# Nanobody Mutations at the Surface of an ACT Domain-Containing Protein

The target was an ACT domain-containing protein from an Actinomycetota bacterium.

Target sequence: MNEFTVSIVGEDRPGIVADVTGALLEAGGNVENCRASILAGSFAMVLAVQVPEWVTDQDIVDLLAPTASGLGLSLGVRPAAPAAADEGRERCVITIYGADRPGIVHGAASALAEAGVNIVDLSSRLVGDPPIYVLGIEAELPDGMGPSGLEQAIRCPELAGLDMSVQSESERLL

Starting nanobody, numbered sequentially like the target: QVQLQESGGGLVQAGGSLRLSCAASGSISDFRFTGWYRQAPGKQREFVAISNSKGSSYAGSVKGRFTISRDNAKNTVYLQMNSLEPEDTAVYYCNVRTSGASYWGQGTQVTVSA

All structures and effects on binding described here were computer predictions, not measurements.

## The binder's loops around target Trp54 and Asp59

The first candidate combined F33G in CDR1 with N52Q in CDR2 and was a far poorer predicted binder than the starting design. Binder Phe33 had rested against target Trp54, Asp59, Asp62 and Leu63, while binder Asn52 had touched Trp54 and hydrogen-bonded to Asp59. The candidate could not be placed reliably. Removing the ring probably left a gap, and the longer amide may have fitted badly.

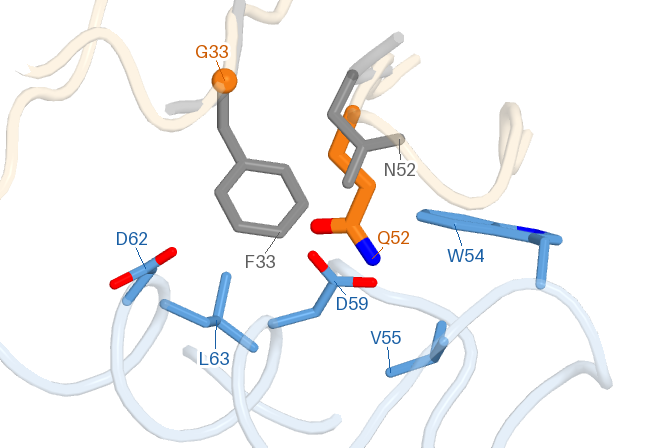
F33G and N52Q overlaid on the earlier pose near target Trp54, Asp59 and Leu63, with old side chains gray, new ones orange and target residues blue. Dashes in these pictures mark polar contacts in a single prediction; a bond that most other predictions lack is treated as absent in the text.

Pairing N52R with S99K in CDR3 was predicted to diminish binding sharply. No dependable pose emerged. Arginine could in principle pair with target Asp59, but it may have been too long for the space Asn52 occupied. Binder Ser99 had only grazed target Ala65.

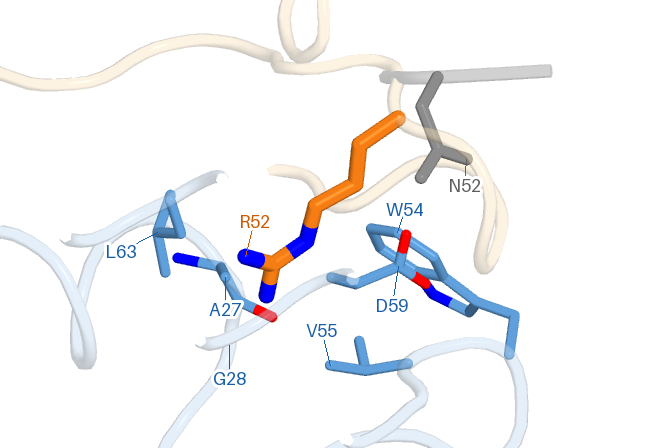
N52R overlaid on the earlier pose near target Trp54 and Asp59.

With R32K in CDR1 and T98F in CDR3, the nanobody underperformed badly in silico. Binder Arg32 had formed a salt bridge with target Asp62, and Thr98 had brushed Asp62 and Pro66. Lysine keeps the charge but lacks arginine's broad hydrogen-bonding group, while phenylalanine adds bulk. Either could explain why the placement became uncertain.

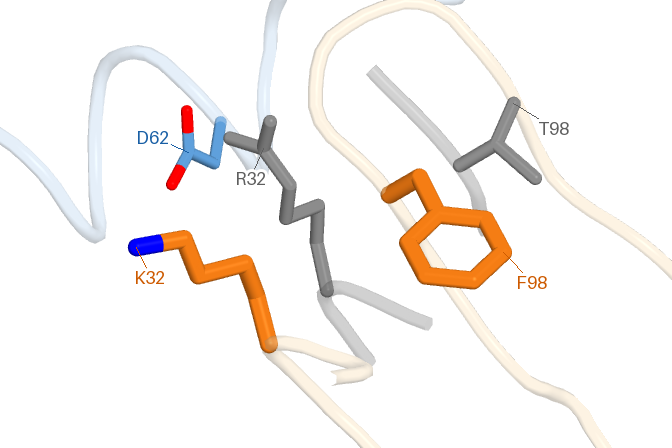
R32K and T98F near target Asp62.

The combination of K54R in CDR2 and R97I in CDR3 was predicted to boost binding. Binder Arg54 kept the lysine's salt bridge to target Asp59 and exchanged a hydrogen bond to Thr56 for one to the Trp54 backbone. Binder Arg97 had formed a salt bridge with target Glu26 and a hydrogen bond to the Leu63 backbone; Ile97 instead nestled against Leu63 and Pro66. Covering this nonpolar patch may have outweighed the lost polar contacts, although neither mutation was tested alone. Both were carried forward in the new running best.

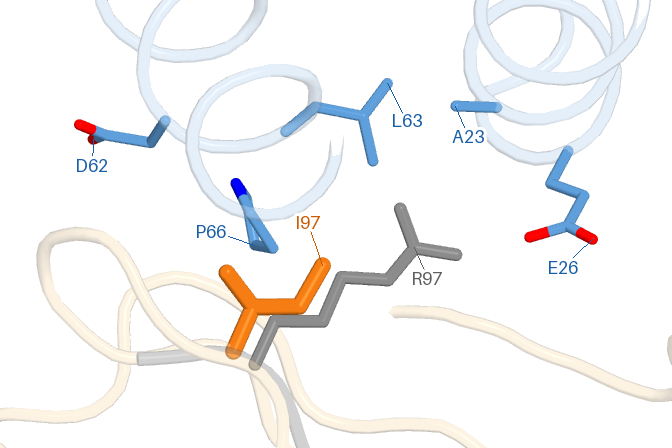
R97I near target Glu26, Leu63 and Pro66.

## CDR2 along the target backbone, and CDR3 at Pro66

A candidate carrying S57A in CDR2 and S102T in CDR3 was a much poorer predicted binder than the running best. Binder Ser57 had touched target Ala27 and hydrogen-bonded to the backbone of Glu26 and Gly28, where a helix gives way to a loop. Ser102 had lain against target Pro66. The pose became unreliable, perhaps because alanine has no hydroxyl to offer that backbone.

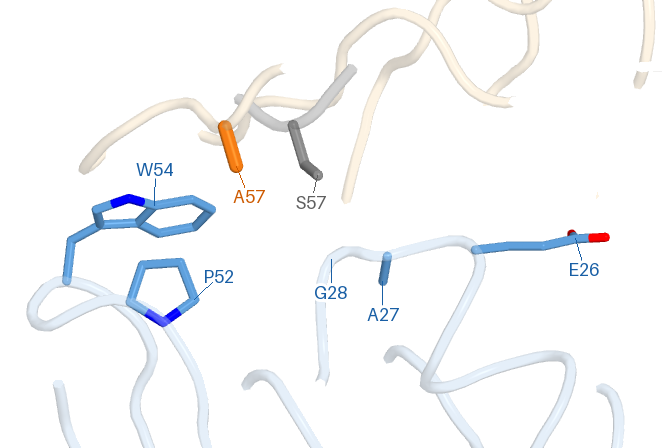
S57A near target Glu26, Ala27 and Gly28.

The neighbouring CDR2 mutations G55A and S56L also underperformed severely in silico. Both original residues had made only glancing contact with target Trp54, so lost contacts did little to explain the absence of a credible pose. The loop may have needed glycine's flexibility or lacked room for leucine.

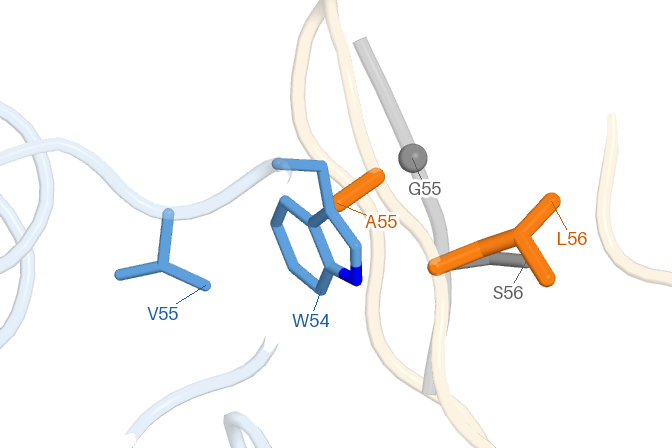
G55A and S56L overlaid on the earlier pose near target Trp54 and Val55.

Combining N52R with S57L gave a far poorer predicted binder. Its position on the target was unresolved. Both mutations replaced small hydrogen-bonding residues with larger ones, plausibly disrupting the contacts to target Asp59 and the backbone around Glu26 together.

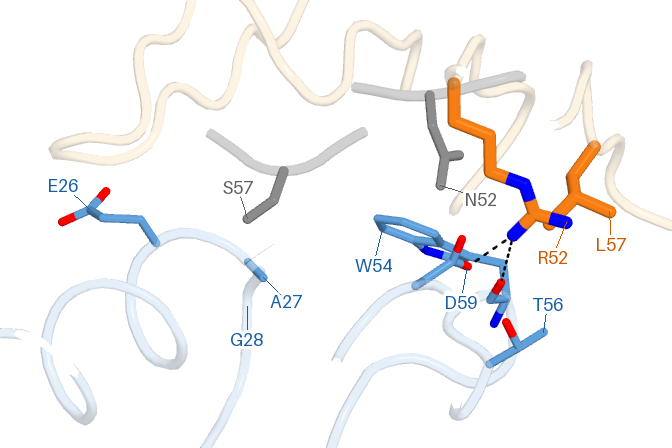
N52R and S57L near target Glu26, Gly28, Trp54 and Asp59.

When N52R was accompanied by G55S, binding was again predicted to diminish greatly. No trustworthy complex was obtained. Arginine at binder position 52 had now fared badly with different partners, which cast suspicion on it, though losing Gly55 could also have strained the loop.

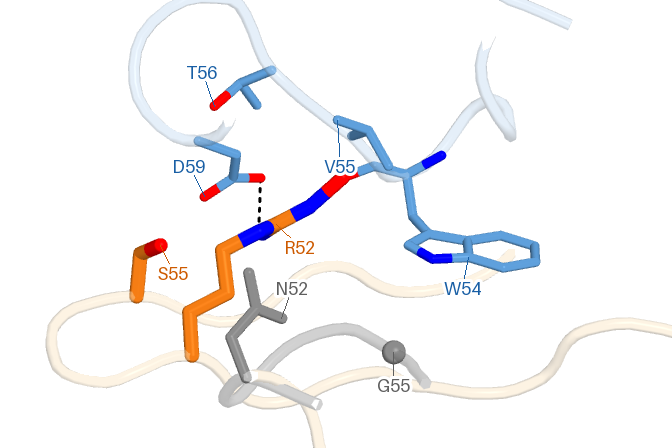
N52R and G55S near target Trp54, Thr56 and Asp59.

The candidate with S57N and S102Q outperformed the running best in silico. Binder Asn57 retained the contact with target Ala27 and the hydrogen bond to the Glu26 backbone, but not the bond to Gly28. Gln102 lay against target Pro66, as serine had. The amide at position 57 may have offered better bonding geometry, but the contacts showed no clear reason for the gain. Both mutations joined the running best.

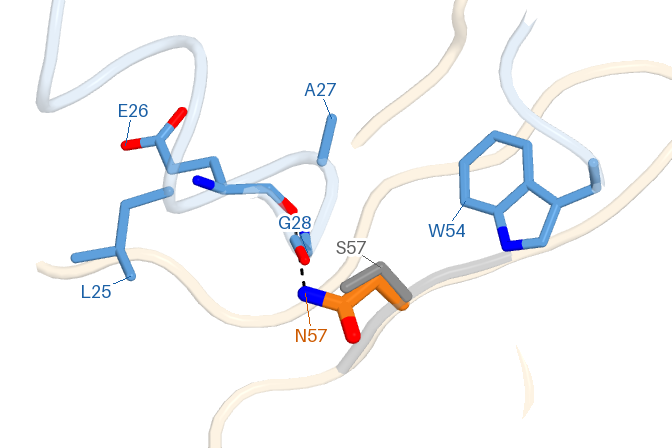
S57N near target Glu26, Ala27 and Gly28.

## CDR1 and CDR3 beside the target's Asp59–Pro66 helix

Introducing I28V in CDR1 together with Q102R left predicted binding essentially unchanged. Neither residue at binder position 28 touched the target consistently, and Arg102 preserved the contact with target Pro66. That contact apparently did not require a particular side-chain tip. The running best was retained.

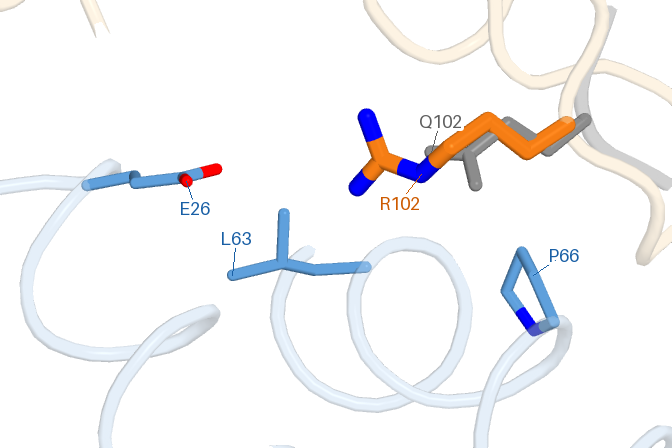
Q102R near target Leu63 and Pro66.

Together, F33Y and I97V were predicted to diminish binding. Binder Tyr33 gained a hydrogen bond to the target Asp59 backbone and a contact with Asp62, but no longer touched Trp54. The shorter Val97 still reached target Pro66 but lost Leu63. Both mutations were conservative, yet each surrendered a nonpolar contact, and the new hydrogen bond apparently did not compensate.

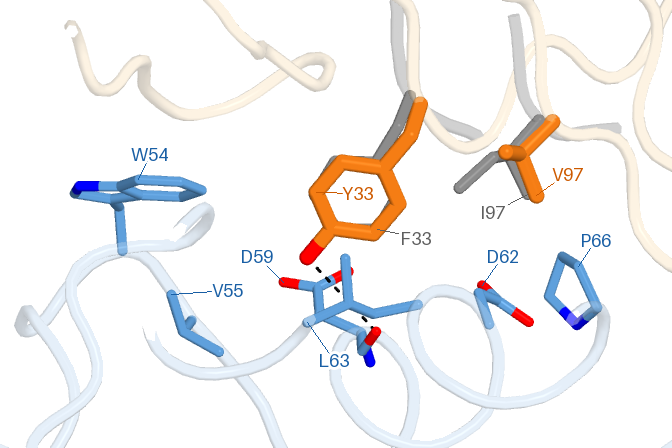
F33Y and I97V near target Trp54, Asp59, Leu63 and Pro66.

The CDR3 pair S99R and Q102S performed on a par with the running best in silico and was not adopted. Binder position 99 made no persistent contact before or after, and the restored Ser102 still met target Pro66. This hinted that Asn57 had mattered more than Gln102 in the earlier gain, although the accompanying S99R left that unproven.

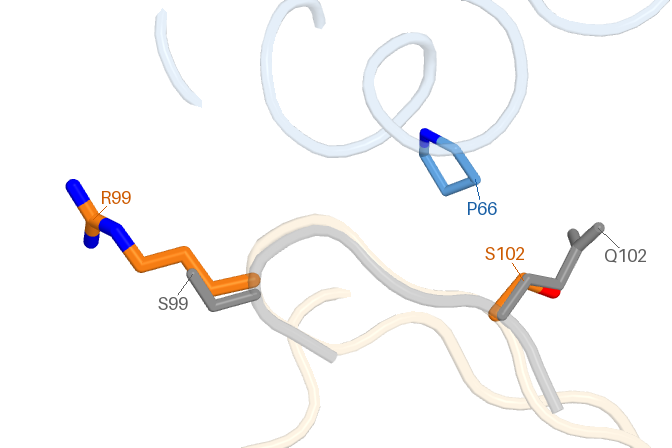
S99R and Q102S, shown with target Pro66.

## The Trp54 loop and the Glu26 helix end

F33N with R54Q produced a far poorer predicted binder. The mutations removed the ring that had covered target Trp54, Asp59 and Leu63, along with the charge that had paired with Asp59. The candidate found no convincing pose, plausibly because a small polar amide could not replace the aromatic surface of binder Phe33.

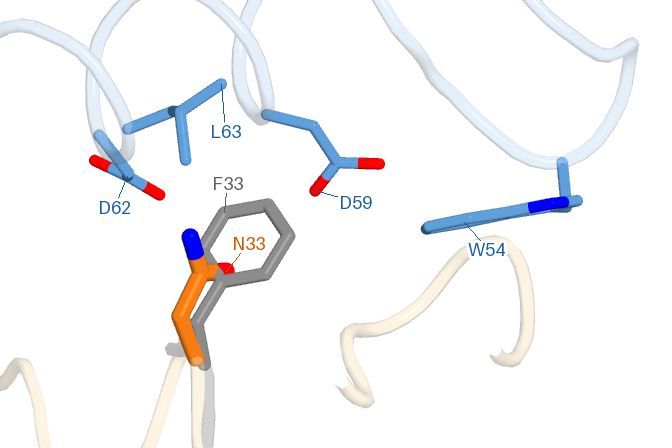
F33N overlaid on the earlier pose near target Trp54, Asp59 and Leu63.

A candidate bearing F33M and N57V underperformed by a wide margin in silico. Its placement was also uncertain. Methionine is hydrophobic but lacks phenylalanine's flat, rigid face, and a valine side chain cannot hydrogen-bond to the target Glu26 backbone. Either shortcoming might have been responsible.

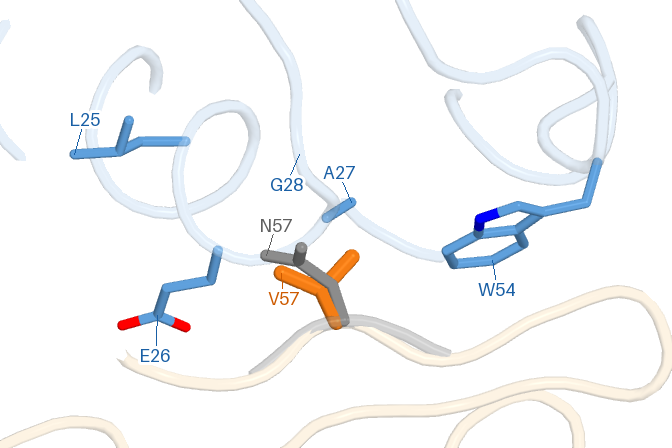
N57V overlaid on the earlier pose near target Glu26, Ala27 and Gly28.

The CDR2 mutations R54Y and N57H were predicted to diminish binding substantially. The nanobody was modelled in a different pose, without these positions' former bonds to target Trp54, Asp59 and Glu26. Binder Tyr54 instead touched target Val93, Gln167 and Arg172, hydrogen-bonding to the arginine. His57 touched target Tyr97 and hydrogen-bonded to Asp163. The rings may have fitted poorly at the original site, and the new contacts did not make up for leaving it.

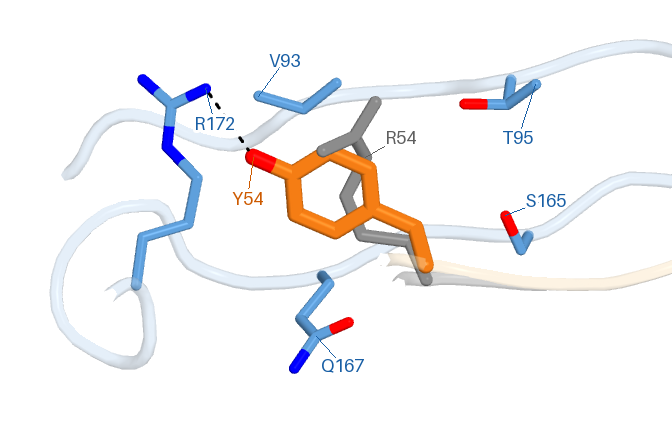
R54Y near target Val93, Gln167 and Arg172, with the earlier binder overlaid on the new pose.

With N52I and the CDR3 mutation G100Y, the nanobody was a much poorer predicted binder. Binder Ile52 touched target Ala27, Trp54 and Asp59 but lost the hydrogen bond to Asp59. Tyr100 only skimmed target Pro66 and Ser69, much as glycine had skimmed Ala65 and Pro66. Elsewhere, binder Phe33 parted from Trp54, Arg54 lost its salt bridge to Asp59, and Ile97 left Leu63. One or both mutations seemed to have unsettled the wider interface.

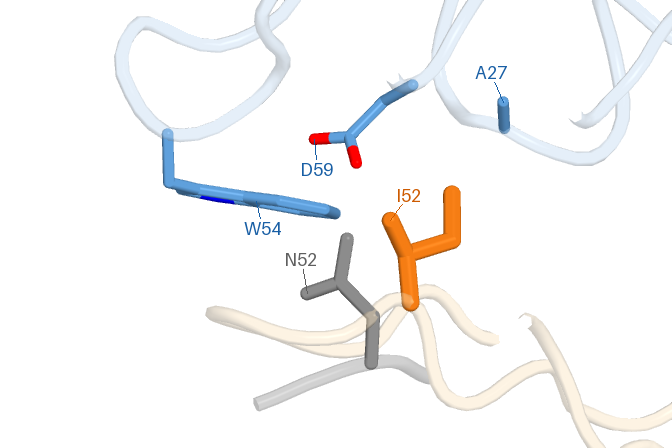
N52I near target Ala27, Trp54 and Asp59.

The pair S56A and N57D fell far behind, underperforming the running best in silico. Binder Ala56 grazed target Trp54 as serine had. Asp57 kept the Ala27 contact but hydrogen-bonded to the backbone of target Gly28 instead of Glu26. Aspartate resembles asparagine in shape, but its charged side chain cannot donate a hydrogen bond and may have been unwelcome near the acidic Glu26.

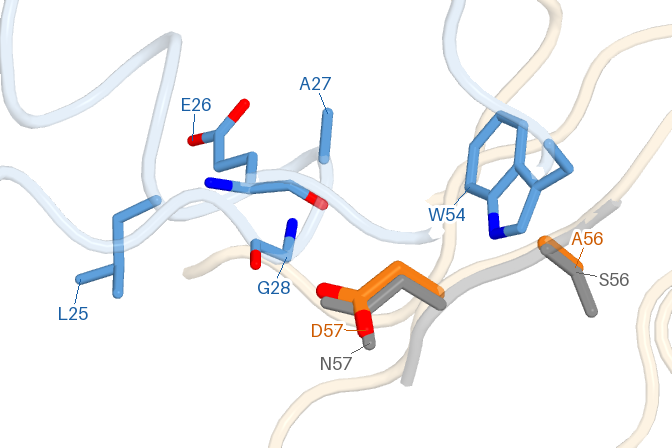
S56A and N57D near target Glu26, Ala27, Gly28 and Trp54.

R54N combined with Q102M made little difference to predicted binding. Binder Asn54 leaned against target Trp54, giving up both the backbone hydrogen bond and the salt bridge to Asp59, while Met102 maintained contact with target Pro66. The salt bridge therefore appeared dispensable, unless methionine had offset its loss. The running best stayed in place.

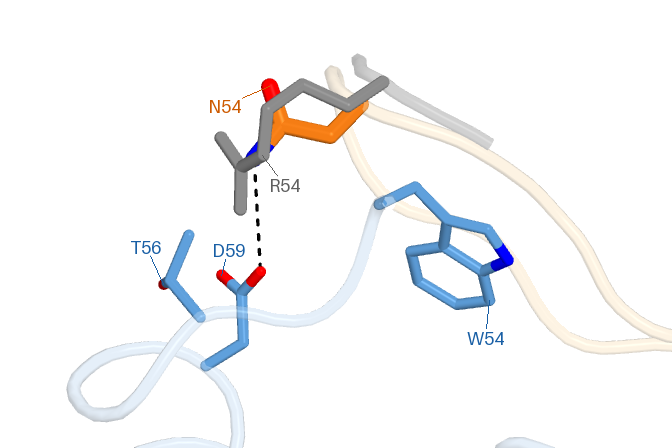
R54N near target Trp54, Thr56 and Asp59.

## The interface as a whole

The best design overall carried K54R, S57N, R97I and S102Q. It was a far better predicted binder than the starting nanobody, although its modelled interface was only moderately certain.

Final sequence: QVQLQESGGGLVQAGGSLRLSCAASGSISDFRFTGWYRQAPGKQREFVAISNSRGSNYAGSVKGRFTISRDNAKNTVYLQMNSLEPEDTAVYYCNVITSGAQYWGQGTQVTVSA

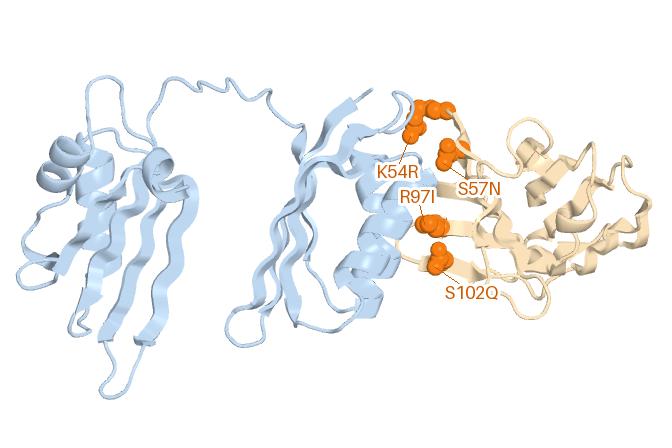
The final complex, with the target pale blue, the binder pale orange and side chains differing from the start shown as orange spheres.

The predictions favored nonpolar coverage of target Trp54, Leu63 and Pro66, supplied by binder Phe33 and Ile97. Around that core, they favored compact polar residues: binder Asn52 bonding to target Asp59, and Asn57 bonding to the Glu26 backbone. Binder Arg32 paired with target Asp62, while framework residues Tyr37 and Phe47, which were never varied, lay against Glu26, with Tyr37 adding a hydrogen bond. Binder position 54 accommodated arginine or asparagine, and position 102 accepted serine, glutamine, arginine or methionine beside target Pro66.

Because mutations came in pairs, the cautions about individual positions remained inferences. The predictions favored keeping Arg32, Phe33, Asn52 and Gly55, and not shortening Ile97. They also argued against nonpolar, ring-bearing or acidic residues at position 57, and against bulky replacements at positions 56, 98 and 100.